The target was a lipoyl domain-containing protein from Hyphomicrobiales, possibly represented by a single domain.

Target sequence: MQTPVVLQTLGNDIEEAEVNEWLKSEGDWVTQGEVLILIATPKVSLEVEAPVTGRLVKICASAGELAAVGSTLGIIES

Starting antibody Fv, numbered sequentially along VH and VL: VH: EVQLVESGGGVVQPGRSLRLSCAASGFTFSDSYAHWVRQAPGKGLEWVAVITHDGNRQYYADSVKGRFTISRDNSKSTLYLQMNNLRAEDTAVYYCARWDVYKEGNIPFVSLYFDYWGQGTLVTVSS VL: QSVLTQPPSVSAAPGQKVTISCSGSSSNIGKYTVSWYQQLPGTAPKLLIYDDDERFSGIPDRFSGSKSGTSATLGITGLQTGDEADYYCGTMDASLGAFVFGGGTKLTVL

Backbone model:
Amino acid sequence: MQTPVVLQTLGNDIEEAEVNEWLKSEGDWVTQGEVLILIATPKVSLEVEAPVTGRLVKICASAGELAAVGSTLGIIES
Amino acid sequence: EVQLVESGGGVVQPGRSLRLSCAASGFTFSDSYAHWVRQAPGKGLEWVAVITHDGNRQYYADSVKGRFTISRDNSKSTLYLQMNNLRAEDTAVYYCARWDVYKEGNIPFVSLYFDYWGQGTLVTVSS
Amino acid sequence: QSVLTQPPSVSAAPGQKVTISCSGSSSNIGKYTVSWYQQLPGTAPKLLIYDDDERFSGIPDRFSGSKSGTSATLGITGLQTGDEADYYCGTMDASLGAFVFGGGTKLTVL
Repeated sequence: MQTPVVLQTLGNDIEEAEVNEWLKSEGDWVTQGEVLILIATPKVSLEVEAPVTGRLVKICASAGELAAVGSTLGIIES
Repeated sequence: EVQLVESGGGVVQPGRSLRLSCAASGFTFSDSYAHWVRQAPGKGLEWVAVITHDGNRQYYADSVKGRFTISRDNSKSTLYLQMNNLRAEDTAVYYCARWDVYKEGNIPFVSLYFDYWGQGTLVTVSS
Repeated sequence: QSVLTQPPSVSAAPGQKVTISCSGSSSNIGKYTVSWYQQLPGTAPKLLIYDDDERFSGIPDRFSGSKSGTSATLGITGLQTGDEADYYCGTMDASLGAFVFGGGTKLTVL
């Protein structure tokens, strides 16, 4: 089963932000609730957590790229 | 009222160690990224280190990397800085300061400015 | 050498206006919001301005902030002798992965 890691919200009418850092690599095992991604806006940082336990099989938005609210940042296979 | 109170400064010889503490009150300490910022006598502010609200990630300035360790105990609302192999250039007033963590929905957001500061504690590294 | 460049000092008479510049780059001021800090003699810094132009709680409106491109400016009107202090800008820097402060500006009220 494949579960997308989605950028759910950025607050303050912000519709996209930079992926600052991935804390895990493709192929890594991740646990639900574990912080996977740091997202930066000009004003704030936020932490995107793993929605499920499994293997991070794909990074869809790399560090340094812009990601829109609602977009898929990566895929976890469980 | 939000308070941050540093302690543990003093005079030490080069190569020795010192541990600083910062006691937090008036807010939920685990709703903050906690930082050390230092200021050498007559000089400007220099960011030293940060630890995330849950204590799981730490980042350091290059000037202290490998020598200093930031840690926190959220059950005691206390921030720490372990300073090893101290050098004369580490002489400074050390401040603790915070970035606020707040939630919208279930998502933690981190403000990227220092809204509250402690009074500082002086560390002097001298032969 | 500070990543953010501020003039070392500025001065003006009581009642006048002064501006303090903070010059950076696309990796810091051009990407992240700027905050400003006041340090009165012998005291800890305190937050004046965040998010480029928002005054922190209790800060009088004679303090203002602005940003254009990779430069930020702190403005102080109606100068008082109690405004004599060091002033620091600060922001994140993407290249360093860290928070950086400007070198500081000493304000003298003559």

All structures and binding effects are model predictions, and experiments might show otherwise.

The first variant, VH R57Y+F109Y+L112F, was computed to be strongly unfavorable relative to the starting design. Originally, VH R57 formed a salt bridge with target E47 and lay against L23 and L38, F109 packed on target L10, V44 and L46, and L112 met target K43 and V44. Tyrosine could not supply the salt bridge, but the variant had no reliable pose from which to trace the loss.

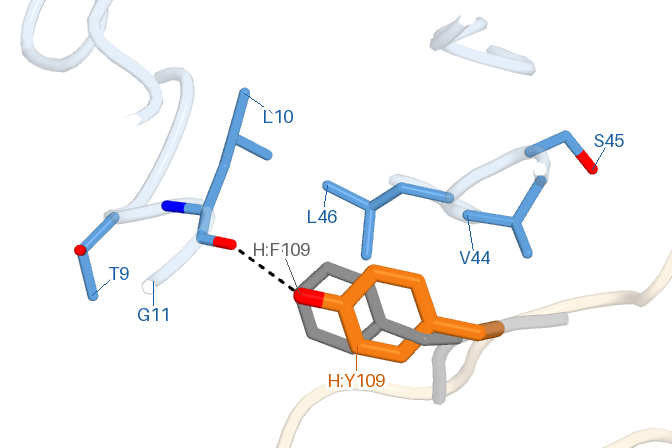
VH F109Y near target L10, V44 and L46, with the old side chain gray, the new one orange and target residues blue. Throughout, dashed lines are the polar contacts of just the one model drawn; some don't hold up in repeat predictions, and the text doesn't count them.

VH R57Y+F109H with VL Y32R came out behind in the prediction. VH Y57 retained target L23 but lost E47 and L38, while the smaller, more polar VH H109 kept only target L46. VL R32 merely grazed target P42, on which the tyrosine had rested. Contacts gained elsewhere apparently did not offset the lost charge pairing and hydrophobic packing.

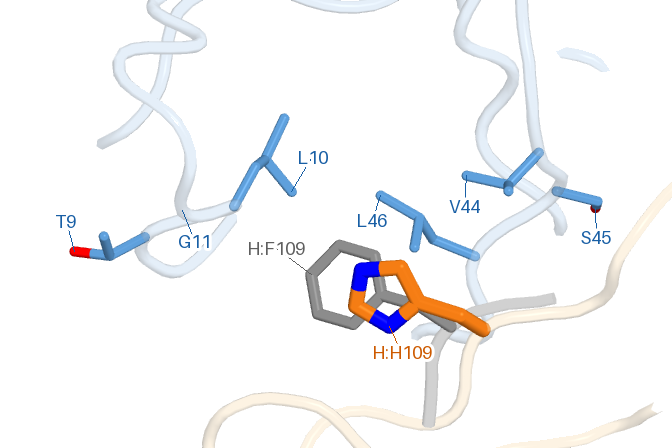
VH F109H beside target L10, V44 and L46.

For VH S111E+L112F with VL T33P, the predicted effect was sharply negative, and no dependable pose emerged. VL T33 had hydrogen-bonded to the backbone of target P42. Proline lacks both an amide hydrogen and a hydroxyl, which may have disrupted this anchor, although the larger VH side chains near target K43 and V44 could also have contributed.

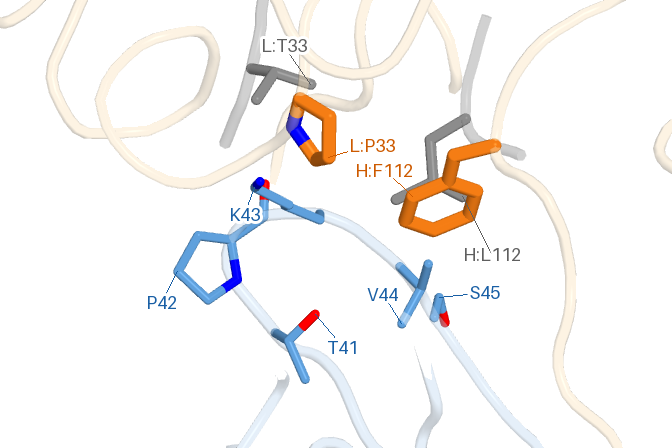
VH L112F and VL T33P around target T41 to S45.

VH Y59W with VL Y32P was predicted to diminish binding greatly. VH Y59 had only brushed target E21, L23 and L38, whereas VL Y32 had packed on target P42. The complex could not be modelled with confidence, leaving added bulk and a proline-constrained CDR-L1 as possible causes.

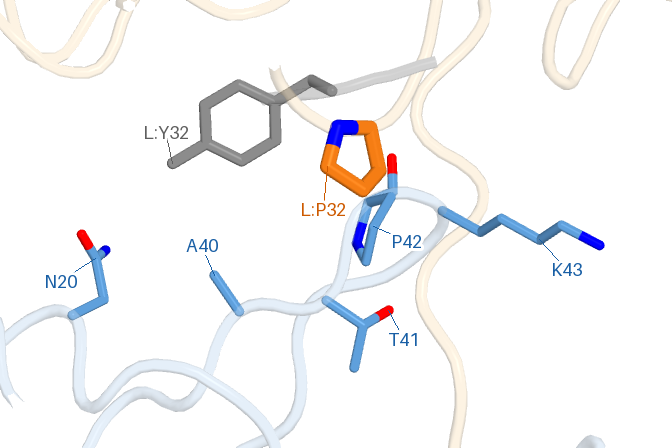
VL Y32P near target A40 to K43, with the variant overlaid on the earlier design's pose.

VH F109M with VL T33W+D51W was computed to be unfavorable. VH M109 preserved the contacts with target L10, V44 and L46. VL W33 kept the main-chain hydrogen bond to target P42 but lost the one from the threonine side chain, while VL W51 gained a bond to the target K43 backbone. With contacts so similar, the cause of the decline was unclear.

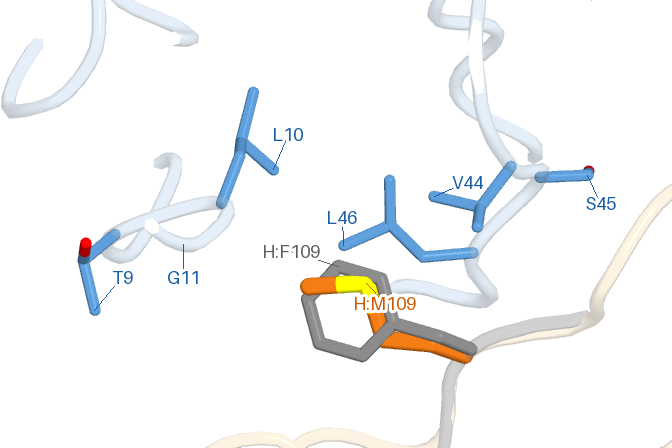
VH F109M against target L10, V44 and L46.

VH S111T+L112H came out far ahead in the prediction and became the working design. Like the serine, VH T111 made only glancing contact with target K43 and V44. VH H112 packed on target V44 and S45 and hydrogen-bonded to both the backbone and side chain of S45, which leucine's side chain could not do. VH H53 also gained a hydrogen bond to target E47, and VH P108 paired with the E47 backbone. The gain plausibly reflected better polar pairing along this target strand, though neither mutation was tested alone.

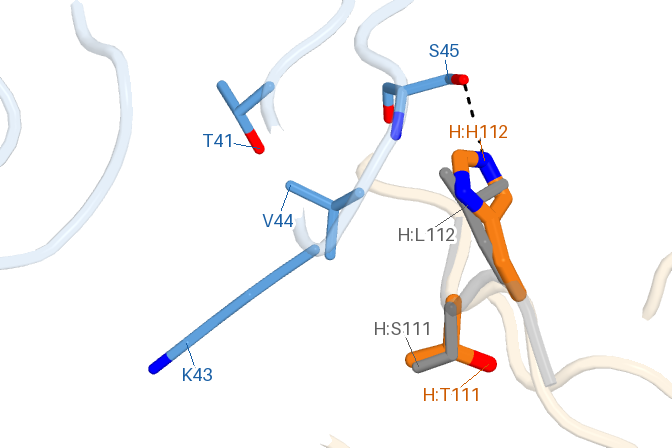
VH L112H and S111T beside target K43, V44 and S45.

Against this new working design, VH R57S+F109L had a negative predicted effect. VH S57 kept target L23 but gave up L38 and the E47 salt bridge. VH L109 reached only target L46, whereas phenylalanine had also covered T9, L10 and G11. Both smaller side chains seemed to leave surface uncovered, despite new contacts between VH Y59 and target E21.

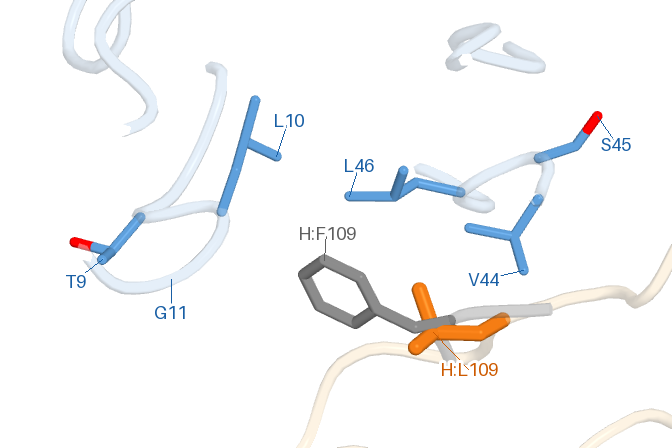
VH F109L between target T9 to G11 and L46.

VH I107N+F109N+H112D was computed to be highly unfavorable and yielded no trustworthy pose. It placed polar amides where VH I107 and F109 had packed on target L46, and replaced the histidine bonded to target S45 with a shorter acid. Loss of hydrophobic cover was a plausible contributor.

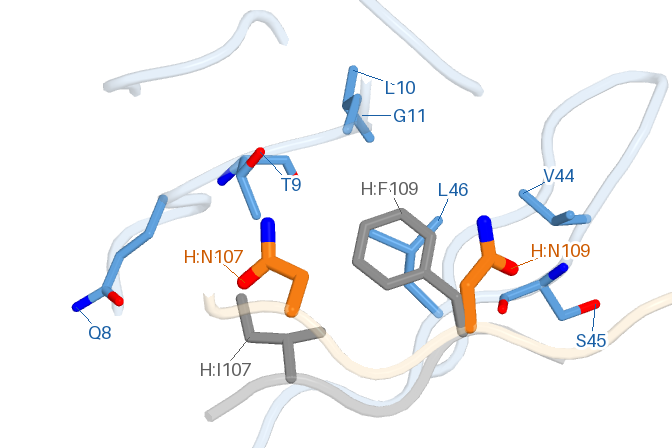
VH F109N and I107N near target T9, L10 and L46, overlaid on the earlier design's pose.

VH I107M+P108K with VL M92H was predicted to boost binding, and all three mutations were carried forward. The longer, flexible VH M107 reached target L7 and Q8 as well as L46. VH K108 kept the main-chain bond to target E47 and added a salt bridge to E49. Target E49 also gained a salt bridge from VH K103 and backbone pairing with VH N106, while VL position 92 had no persistent target contact before or after. Extending CDR-H3 contacts along the acidic strand probably helped.

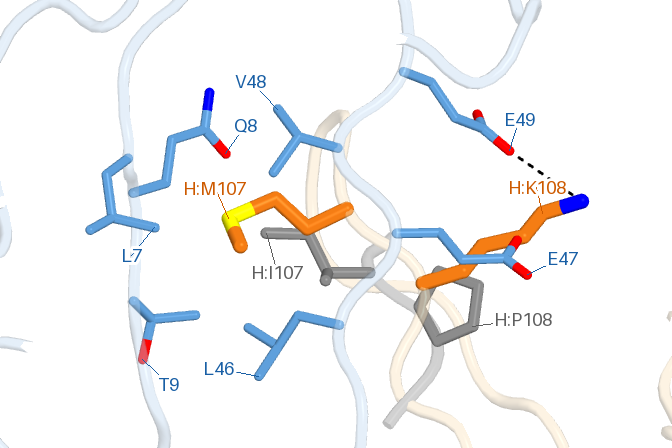
VH I107M and P108K near target L7, Q8 and L46 to E49.

VH R57N+V110R with VL T33E fell far behind in the prediction, with no credible pose. The variant removed the arginine paired with target E47 and the threonine hydroxyl bonded to target P42. It also put a long, charged side chain on VH V110, which had packed on target S45 and paired with its backbone. Any of these changes could have been responsible.

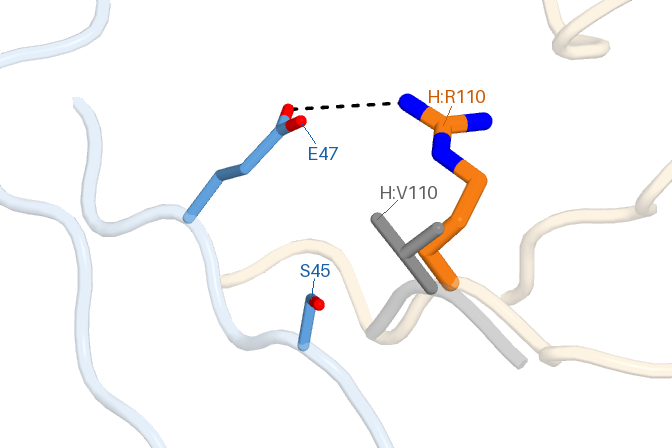
VH V110R next to target S45 and E47.

The predicted effect of VH Y33K+H112D was strongly negative. VH K33 formed a salt bridge with target E47 in place of the tyrosine's hydrogen bond and packing. VH D112 still bonded to the target S45 side chain but lost the backbone bond and the packing on V44 and S45. The hydrogen bonds from VH H53 to target E47 and from the VL T33 side chain to target P42 also disappeared. A new charge pair apparently could not replace the fit of the two rings.

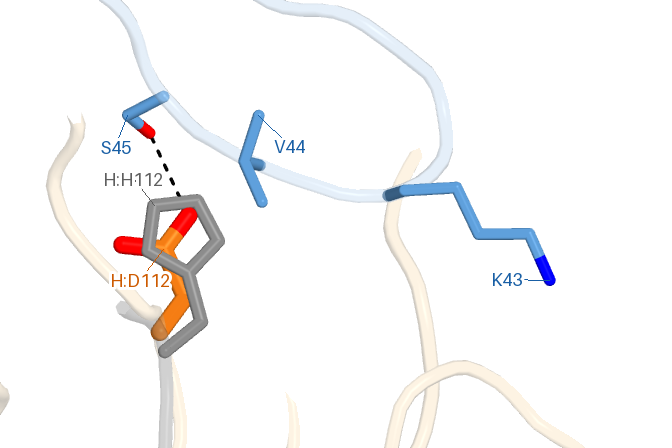
VH H112D beside target K43, V44 and S45.

VH F109Y with VL D51N was computed to be roughly neutral and was not retained. VH Y109 kept target L46 and exchanged packing on T9 and L10 for a hydrogen bond to the T9 backbone. VL N51 packed on target K43 as the aspartate had, and VH K103 lost its salt bridge to target E49. Tyrosine thus appeared tolerable at VH 109, suggesting that it did not alone explain the first variant's result.

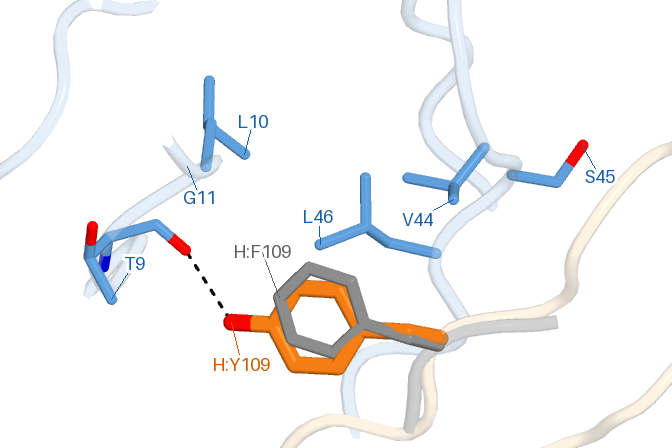
VH F109Y near target T9, L10 and L46.

VH R57K+K103I was predicted to diminish binding substantially. Although still positive, VH K57 paired with target E21 instead of E47 and lost L38. VH I103 made no lasting contact where lysine had bridged to target E49, and VH N106 lost its bonds to the E49 backbone. Charge alone seemed insufficient at VH 57, although the second mutation could have accounted for much of the loss.

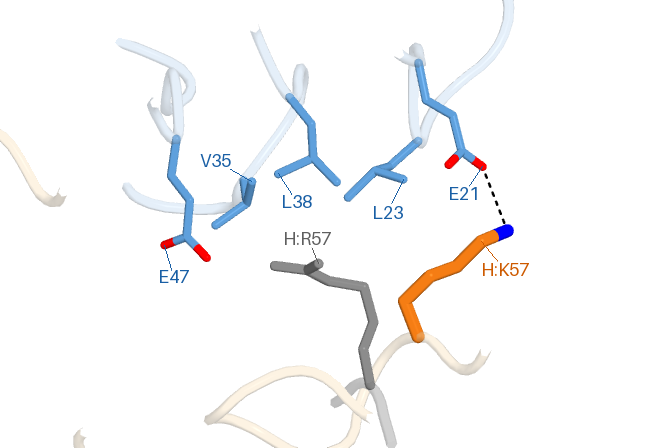
VH R57K among target E21, L23, L38 and E47.

VH W99M+G105F came out ahead in the prediction and became the working design. VH position 99 had no stable target contact with either side chain. VH F105 packed on target Q8 and T9, where glycine had only skimmed Q8, and VH H112 gained contacts with target K43 and the P42 backbone. Covering this loop may have outweighed the losses, including the salt bridge from VH K103 to target E49, though an indirect effect of M99 remained possible.

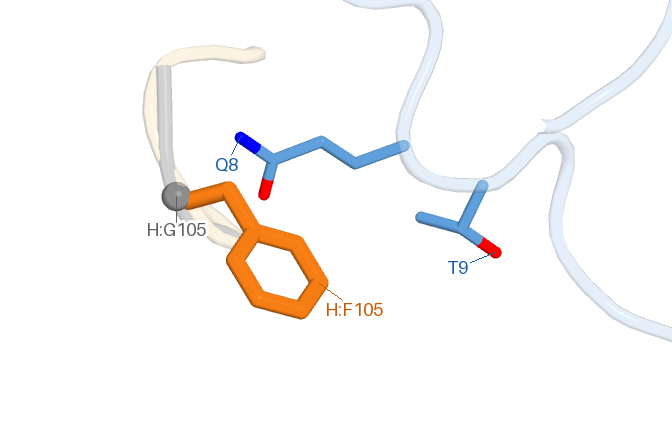
VH G105F beside target Q8 and T9.

VH E104D+F109W was computed to be unfavorable. The shorter VH D104 lost a marginal contact with target T9. VH W109 retained target L10, V44 and L46 but lost T9, as did VH F105 and M107. The larger ring may have displaced this target loop, and a regained salt bridge between VL K31 and target E18 did not appear to compensate.

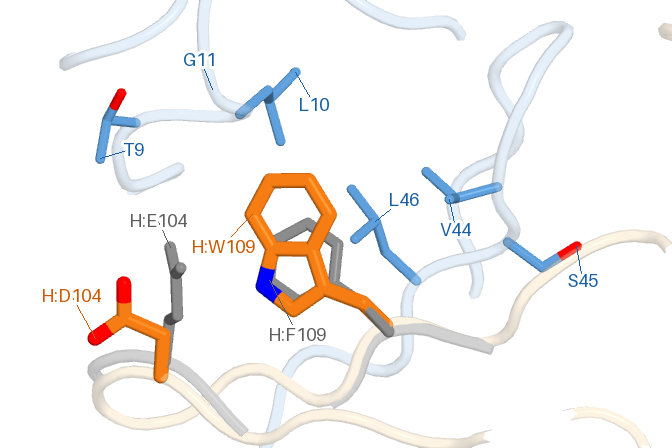
VH F109W and E104D around target T9, L10, V44 and L46.

VH E104Y+N106R with VL D51Y had a large negative predicted effect. VH N106 had bonded to the target E49 backbone through both its main chain and side chain, VH E104 had grazed target T9, and VL D51 had lain against target K43. All three replacements were bulkier, but the pose was too uncertain to identify a cause.

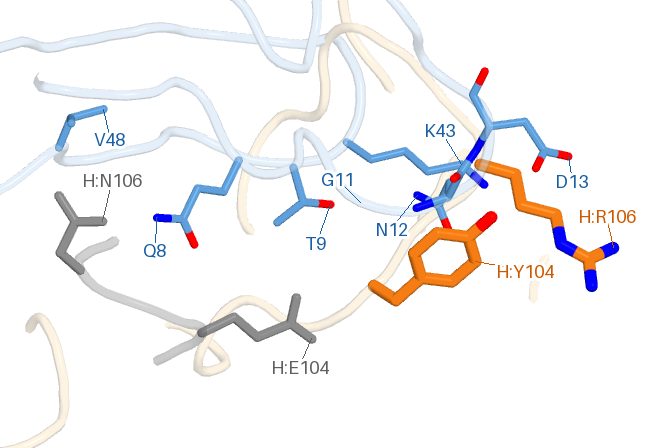
VH N106R and E104Y near target Q8, T9 and V48, overlaid on the earlier design's pose.

The best design carried VH W99M+G105F+I107M+P108K+S111T+L112H and VL M92H. It had a confidently modelled interface and came out far ahead of the starting design in the prediction.

Final sequence: VH: EVQLVESGGGVVQPGRSLRLSCAASGFTFSDSYAHWVRQAPGKGLEWVAVITHDGNRQYYADSVKGRFTISRDNSKSTLYLQMNNLRAEDTAVYYCARMDVYKEFNMKFVTHYFDYWGQGTLVTVSS VL: QSVLTQPPSVSAAPGQKVTISCSGSSSNIGKYTVSWYQQLPGTAPKLLIYDDDERFSGIPDRFSGSKSGTSATLGITGLQTGDEADYYCGTHDASLGAFVFGGGTKLTVL

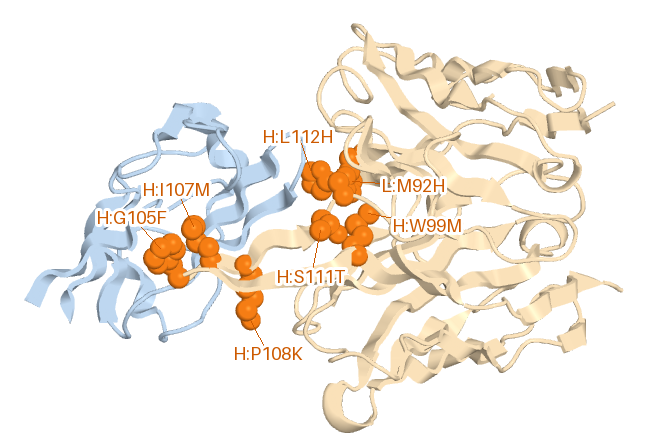
The final complex, with the target pale blue, the binder pale orange and side chains that differ from the start shown as orange spheres.

Overall, the predictions favored a CDR-H3 running along the target strand from V44 to E49, with the main chains of VH N106, K108 and V110 paired to target E49, E47 and S45. The favored side chains were histidine at VH 112 to pack and hydrogen-bond around target S45, lysine at VH 108 for target E49, and arginine at VH 57 with Y33 and H53 around target E47. Target Q8 to L10, V44, L46 and V48 were best covered by large nonpolar side chains, namely VH F105, M107 and F109, with tyrosine apparently tolerated at 109. VL T33 anchored the target P42 backbone.

The predictions disfavored variants that replaced VH R57 or VL T33, put aspartate at VH 112, introduced proline at VL 32 or 33, or placed smaller side chains or tryptophan at VH 109. Because every variant combined mutations, these preferences were less certain for individual positions than for the combinations tested.